The starting design is an 82-residue minibinder that lays its β-strands against the target, large ribosomal subunit protein bL33m.

Target: MFLTTVNLAAKAKSKYILVQLVSAAGTGYTANRVRLRLAEKLVMLKHDPIVNKHVLFHEKKKIRSV

Starting binder: HFSAEDFDLIFQNGDRNAIYRSKDYIASLDVYPVKNGYDAELEVVDKELELVGFTTIFLSKEEFRRLSMREIFERAIAALNQ

Computed backbone of the complex, before any changes:
């Protein structure tokens, strides 16, 4: 199925984005969260199962609008 | 109280993390290994991204192998509603 160019261009831009958070423990473990597009980059305390403790997770990149 | 059937999957990272969305809520599910099994953490936020629900459920190794991420989500929602 093919969407028309007009239909794609008419979609409203969401105020929400999905972002990747990365463990500050350096394990490579990641989690994802939705934040407001205009908000500051996320930092939050989350469990990292590789080190089995709660550590800071820092936003690394935007995945896409949602 | 939440109805799991109102939520659609909008992102899944393997068997570790899934994001679901309904008309009024966004739910984030994180599944990770713990001693003797797995924990599934569910965080539900509203449209302003304020926390409106949080729960953690335990899954045995056998349950984790058997259940889909959607089924785990449904269990977490059921636990949150209690």
């Amino acid at each position: 199925m093919f969407l028309t160019t007009v239909n794609l261009a008419a979609k409203a831009k969401s105020k929400y984005i999905l972002v990747q958070l990365v463990s500050a423990a350096g394990t490579g473990y990641t989690a994802n969260r939705v934040r407001l597009r205009l908000a500051e980059k996320l930092v939050m305390l989350k469990h990292d199962p590789i080190v089995n403790k709660h550590v800071l997770f820092h936003e690394k990149k935007k995945i896409r609008s949602v | 109280h939440f109805s799991a059937e109102d939520f659609d999957l909008i992102f899944q990272n393997g068997d570790r993390n899934a994001i679901y969305r309904s008309k009024d809520y966004i739910a984030s599910l994180d599944v990770y290994p713990v001693k003797n099994g797995y924990d599934a953490e569910l965080e539900v936020v509203d449209k302003e991204l304020e926390l409106v629900g949080f729960t953690t459920i335990f899954l045995s190794k056998e349950e984790f192998r058997r259940l889909s991420m959607r089924e785990i989500f449904e269990r977490a929602i059921a636990a949150l509603n209690q």

The binder's Phe11, Ile26 and Leu49 supply nonpolar contacts, its Asp30 and Glu43 pair with basic target side chains, and its Arg16 and Asn17 make hydrogen bonds. All structures and changes in binding here come from computation, not measurement. Each variant is built on the best design so far and compared with it, and only predicted improvements are kept.

## Variant 1: position 11

Isoleucine goes in place of the binder's Phe11, which packs against target Leu18, Asn32 and Ile63. The prediction is that binding is sharply down. No reliable pose emerges. Isoleucine is also hydrophobic, but it may be too short to span the patch that the ring covers.

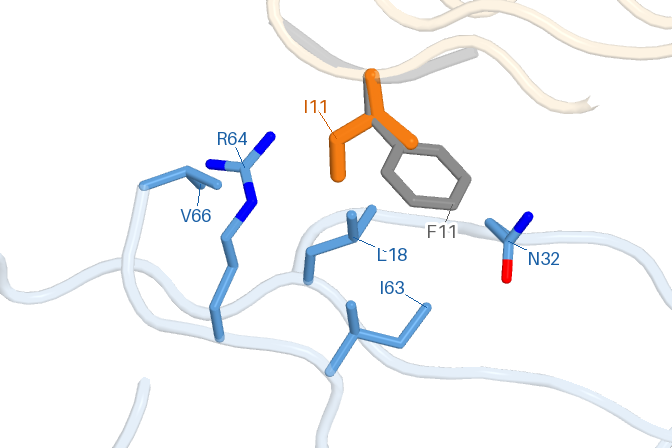
Isoleucine in place of Phe11, laid onto the earlier pose near Leu18, Asn32 and Ile63, with the old side chain gray, the new one orange and target residues blue. In every panel, a dashed line is a polar contact in that particular model; some don't hold up in repeat predictions, and the text doesn't count them.

## Variant 2: position 43

Arginine goes in place of Glu43, which forms a salt bridge with target Arg33. The expected effect is that binding gets much weaker. The model cannot place the binder with confidence, plausibly because an attracting pair has become two positive charges.

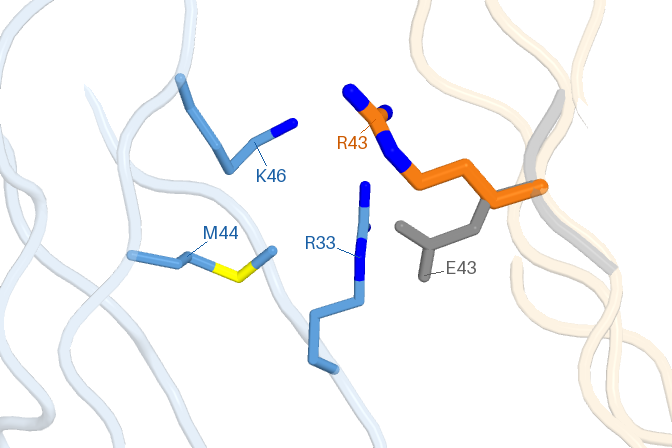
Arginine in place of Glu43, laid onto the earlier pose near target Arg33, Met44 and Lys46.

## Variant 3: position 43

Aspartate in place of Glu43 keeps the charge facing target Arg33 on a shorter side chain. Our calculations indicate that this strongly disfavors complex formation. The pose is uncertain. Charge alone seems insufficient, and the salt bridge may need glutamate's extra methylene.

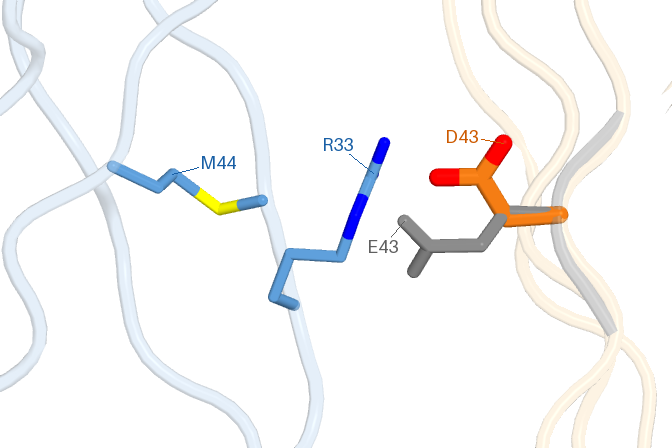
Aspartate in place of Glu43, laid onto the earlier pose near target Arg33 and Met44.

## Variant 4: position 19

Methionine goes in place of Ile19, which only grazes target Leu18, Asn32 and Val34. With this replacement, the binder is expected to bind far less strongly. There is no dependable pose, and such light contacts do not explain the loss. Perhaps β-branched isoleucine helps support its own strand.

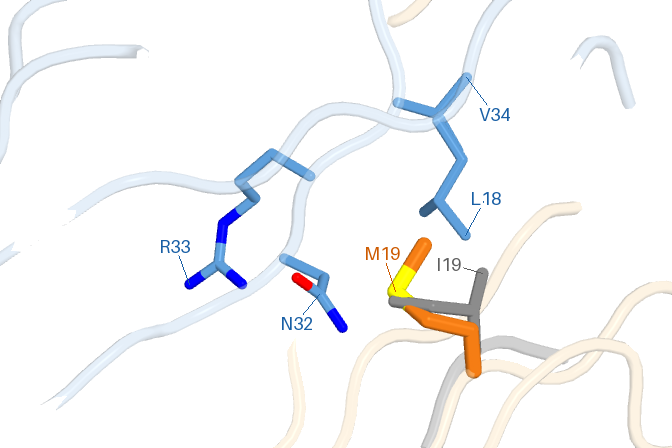
Methionine in place of Ile19, with target Leu18, Asn32, Arg33 and Val34.

## Variant 5: position 30

Glutamine goes in place of Asp30, which forms salt bridges with target Arg33 and Lys46. The computed call is that binding is down. No convincing arrangement is found. A neutral amide can hydrogen-bond, but probably cannot stand in for a carboxylate between two positive charges.

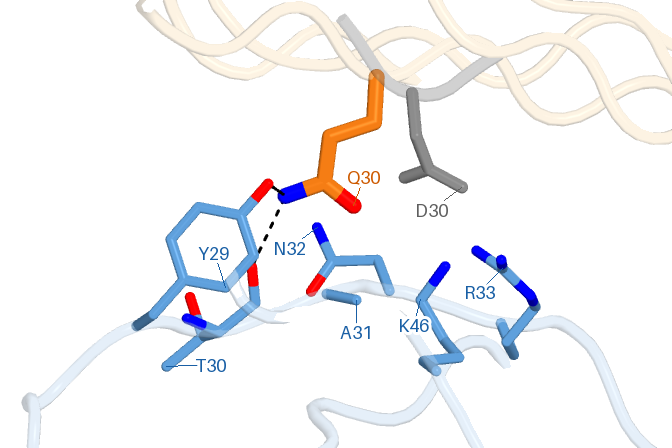
Glutamine in place of Asp30, with target residues including Arg33 and Lys46.

## Variant 6: position 26

Tryptophan goes in place of Ile26, which rests on target Val34. Binding is predicted to get much weaker. The complex has no trustworthy pose, and a reasonable guess is that the indole is too bulky for this spot.

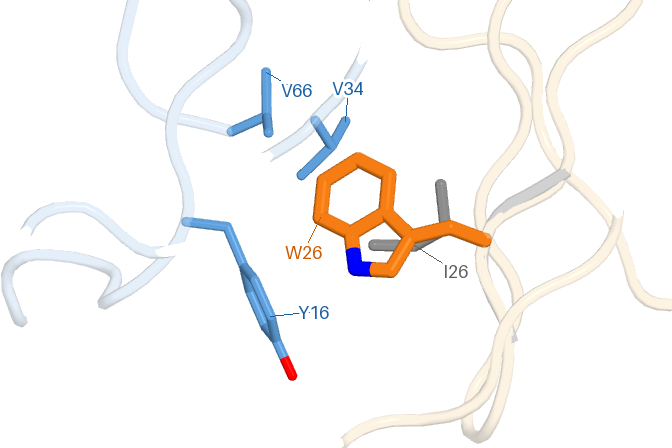
Tryptophan in place of Ile26, laid onto the earlier pose near target Tyr16, Val34 and Val66.

## Variant 7: position 30

Tryptophan goes in place of Asp30, the partner of target Arg33 and Lys46. The calculations weigh heavily against this complex and leave its pose unresolved. Like glutamine, tryptophan removes the charge, and its added bulk may account for the larger penalty.

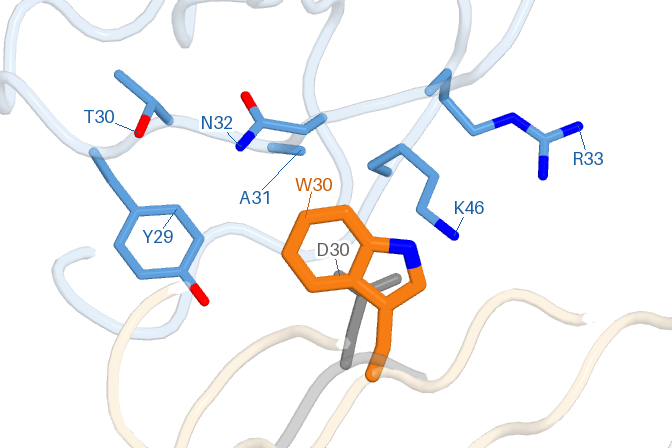
Tryptophan in place of Asp30, with target residues including Arg33 and Lys46.

## Variant 8: position 11

Tyrosine in place of Phe11 adds a hydroxyl to the ring lying on target Leu18, Asn32 and Ile63. So changed, the binder is expected to bind less strongly. No firm pose results. The penalty is smaller than with isoleucine, suggesting that the ring is useful while the hydroxyl carries a cost in this design.

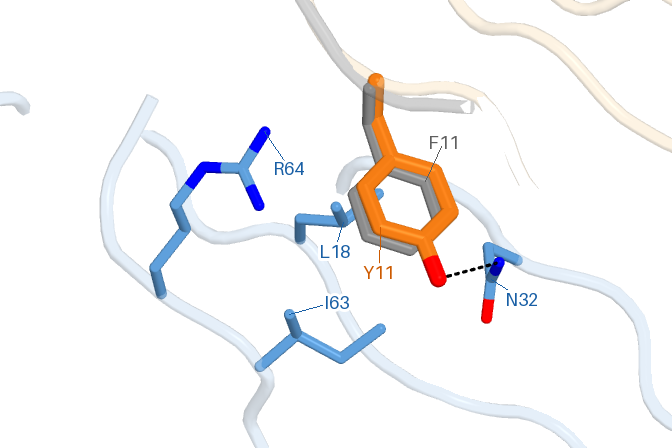
Tyrosine in place of Phe11, with target Leu18, Asn32, Ile63 and Arg64.

## Variant 9: position 43

Asparagine goes in place of Glu43, the acid paired with target Arg33. Predicted binding is far down, with no settled pose. Asparagine is both shorter and neutral, so together with arginine and aspartate it suggests that this site needs negative charge and reach.

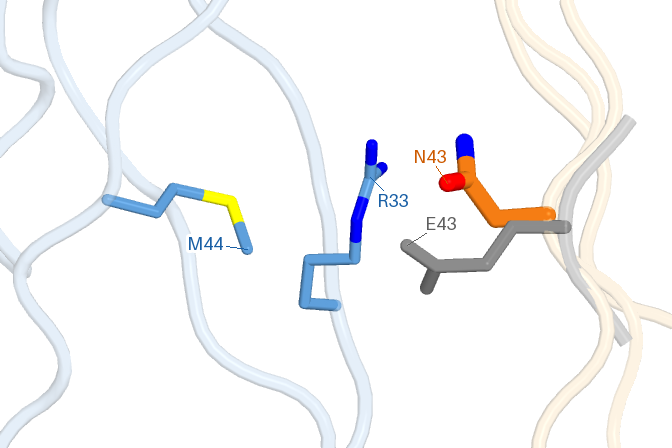
Asparagine in place of Glu43, with target Arg33 and Met44.

## Variant 10: position 15

Asparagine goes in place of Asp15, a loop residue with no lasting target contact. The predicted effect is that binding gets stronger, and this becomes the best design so far. Asn15 makes no steady contact either, while the binder's Phe11 loses target Ile63 and its Asn17 loses a hydrogen bond to target Asn32. The contacts do not explain the gain, which might come from the loop's conformation.

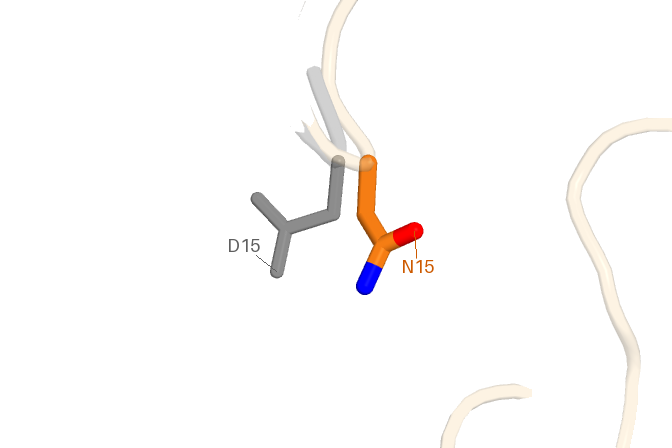
Asparagine in place of Asp15, with no target residue close enough to draw.

## Variant 11: position 13

Glutamate goes in place of Asn13, a strand residue that just brushes target Thr30. Our calculations indicate that this strongly favors complex formation, so Glu13 joins Asn15 in the best design so far.

Glu13 hydrogen-bonds to target Asn32. The binder's Phe11 regains target Ile63, and its Arg16 bonds to the backbone of target Thr30 while leaving target Tyr29. Its Asn17 trades a bond to the backbone of target Asn32 for one to the side chain. Glutamate's longer side chain probably reaches a partner that Asn13 cannot, and its charge may suit this basic target.

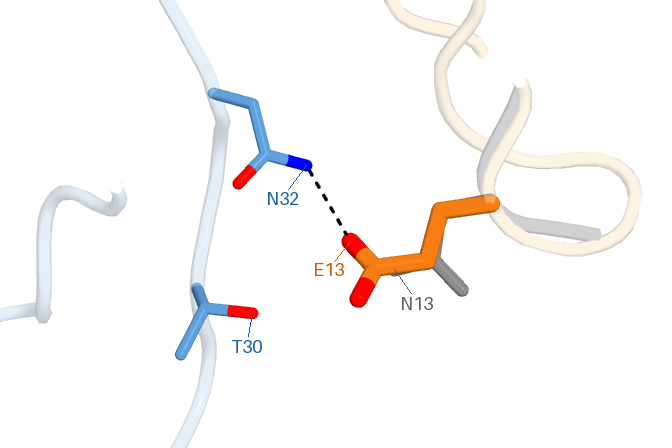
Glutamate in place of Asn13, with target Thr30 and Asn32.

## Variant 12: position 8

Glutamate goes in place of Asp8, a strand residue without a steady target partner. The binder is expected to bind about as strongly, so Asp8 stays. Glu8 finds no partner either, and extra length presumably offers little with nothing in reach.

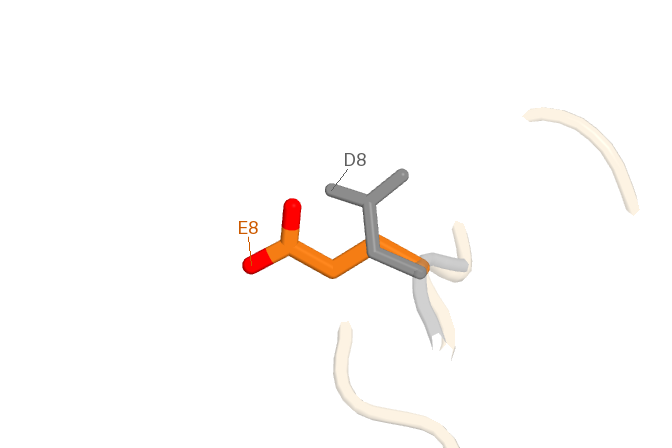
Glutamate in place of Asp8, with no target residue close enough to draw.

## Variant 13: position 49

Phenylalanine goes in place of Leu49, which sits against target Tyr16, Arg35 and Leu36. Here the computed call is that binding is essentially flat. Phe49 keeps those contacts and adds target Val34, and the binder's Asn17 regains its bond to the backbone of target Asn32. However, the binder's Lys47 loses its backbone hydrogen bond to target Tyr16, so gains and losses may cancel.

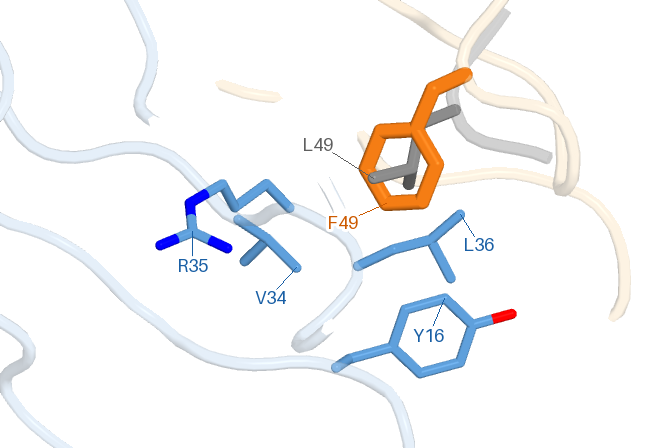
Phenylalanine in place of Leu49, with target Tyr16, Val34, Arg35 and Leu36.

## Variant 14: position 32

Glutamine goes in place of the binder's Tyr32, which lies against target His47 and Pro49. Binding is predicted to get weaker. Gln32 touches both residues and adds a hydrogen bond to that histidine, while the binder's Ile19 picks up target Leu18. These additions apparently do not make up for a broad aromatic face against two rings.

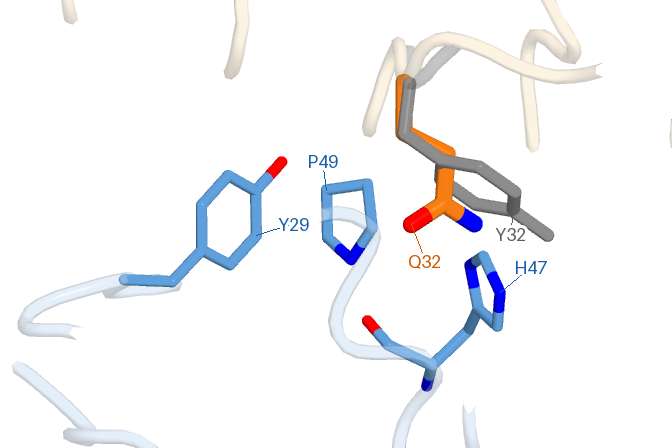
Glutamine in place of Tyr32, with target Tyr29, His47 and Pro49.

## Variant 15: position 31

Arginine goes in place of Val31, which makes only glancing contact with target Tyr29. The calculations indicate that this disfavors the complex. Arg31 has no steady partner, and the binder's Pro33 comes off target Pro49, although its Ile19 gains target Leu18. Losing valine may disturb the strand, and positive charge may be unwelcome here.

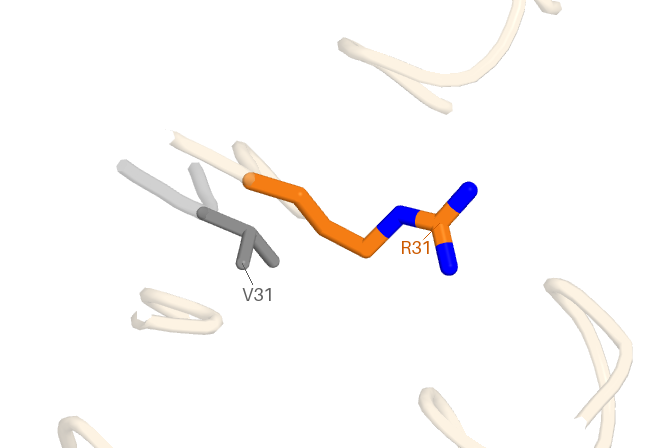
Arginine in place of Val31, with no target residue close enough to draw.

## Variant 16: position 11

Tyrosine again goes in place of Phe11, which now packs against target Leu18 and Ile63 in a binder carrying Glu13 and Asn15. This binder is predicted to bind about equally strongly, and Phe11 stays. Tyr11 keeps both contacts. The hydroxyl's earlier cost evidently depends on context, and the improved interface may be better able to absorb it.

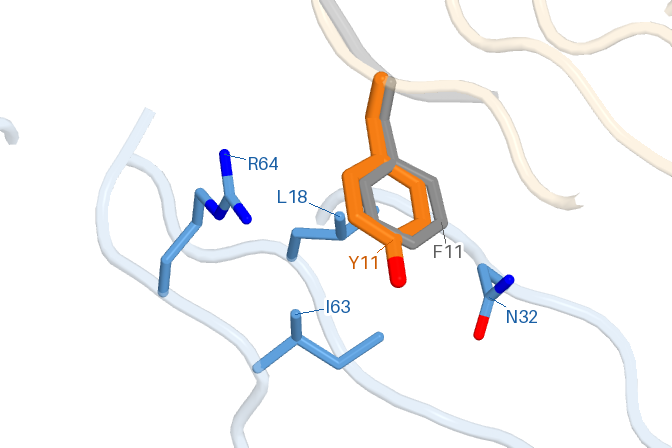
Tyrosine in place of Phe11, with target Leu18, Asn32, Ile63 and Arg64.

## Variant 17: position 17

Leucine goes in place of Asn17, which hydrogen-bonds to target Asn32. Modelled binding is sharply down, and the pose becomes unreliable. Leucine is similar in size but has no side-chain donor or acceptor, which points to the amide as the important feature.

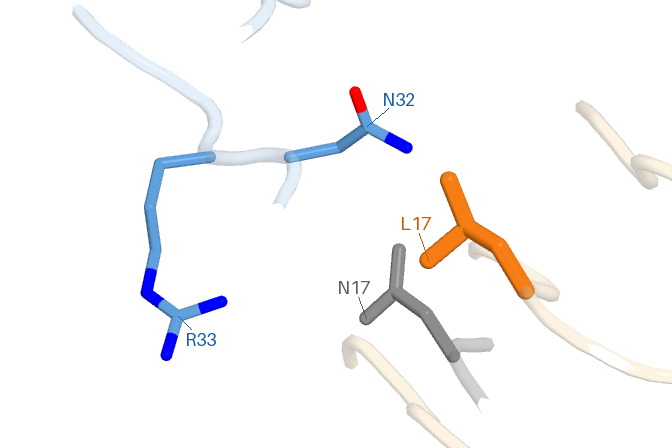
Leucine in place of Asn17, with target Asn32 and Arg33.

## Variant 18: position 49

Lysine goes in place of Leu49, on the patch formed by target Tyr16, Arg35 and Leu36. The expected effect is that binding gets much weaker. Lys49 leaves the patch for target Ala39. The binder's Ile10 and Lys47 lose backbone hydrogen bonds, and its Phe11 loses target Ile63, despite new contacts from its Asn17 and Ile19. A positive charge probably fits poorly on a largely nonpolar surface beside an arginine.

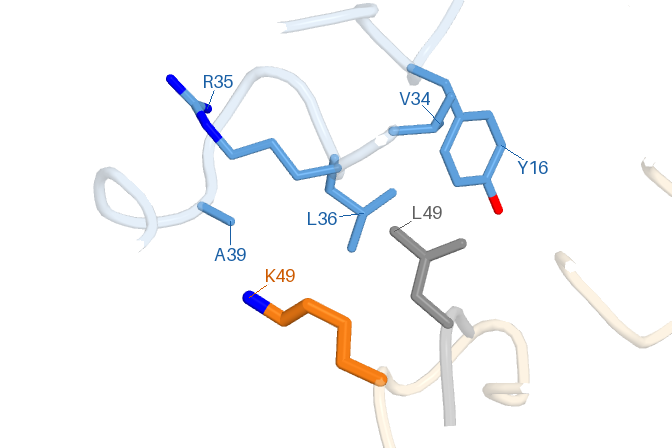
Lysine in place of Leu49, with target Tyr16, Val34, Arg35, Leu36 and Ala39.

## Variant 19: position 49

Isoleucine goes in place of Leu49, shifting the branch point of the side chain facing target Tyr16, Arg35 and Leu36. Our calculations indicate that this favors complex formation, and it is kept. Ile49 holds those contacts and adds target Val34, while the binder's Ile19 settles against target Arg33 and Val34. Unlike phenylalanine, isoleucine extends the packing without costing the binder's Lys47 its backbone bond, perhaps because a compact, β-branched residue suits this strand.

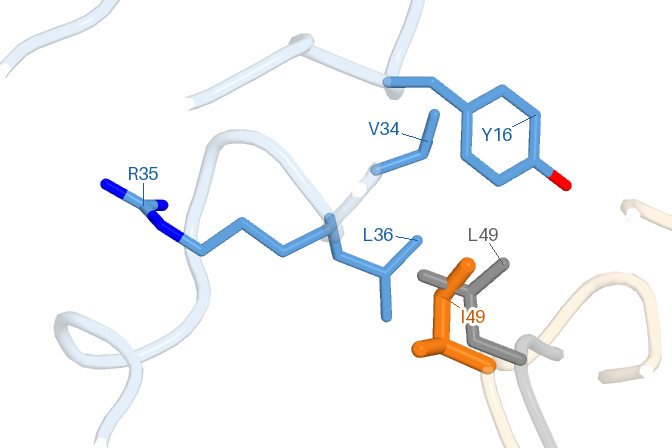
Isoleucine in place of Leu49, with target Tyr16, Val34, Arg35 and Leu36.

## What the predictions favor

The best design overall carries Glu13, Asn15 and Ile49. It is predicted to bind far better than the starting design, with a confidently modelled interface.

Final binder: HFSAEDFDLIFQEGNRNAIYRSKDYIASLDVYPVKNGYDAELEVVDKEIELVGFTTIFLSKEEFRRLSMREIFERAIAALNQ

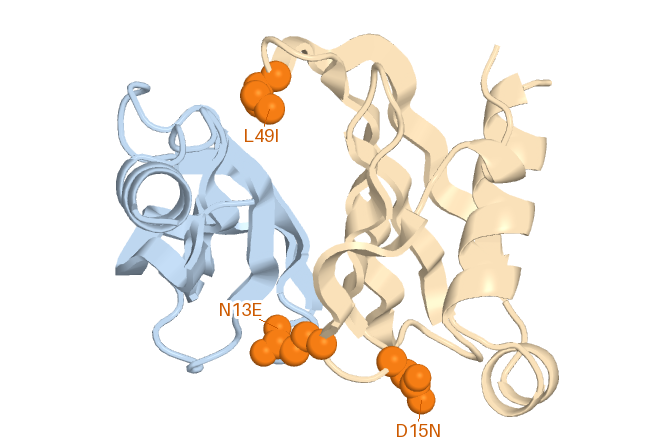
The whole final complex, with the target pale blue, the binder pale orange and the side chains that differ from the start as orange spheres.

The predictions favor acids facing the target's basic residues: the binder's Asp30 against target Arg33 and Lys46, and its full-length Glu43 against that same arginine. The binder's Glu41 and Glu48 also form salt bridges in the final model, though neither is varied here. Around target Asn32, hydrogen bonds from the binder's Glu13 and Asn17 are favored, and asparagine is preferred to aspartate at nearby binder position 15.

Nonpolar contacts do best with the appropriate shape. The models prefer an aromatic ring at binder position 11 for target Leu18 and Ile63, and tyrosine at 32 for target His47 and Pro49. Isoleucine is favored at binder positions 19, 26 and 49, around target Val34.

The predictions argue against positive charge at binder positions 31, 43 and 49, neutralizing Asp30, shortening Glu43, removing the amide at 17, and putting methionine at 19 or tryptophan at 26.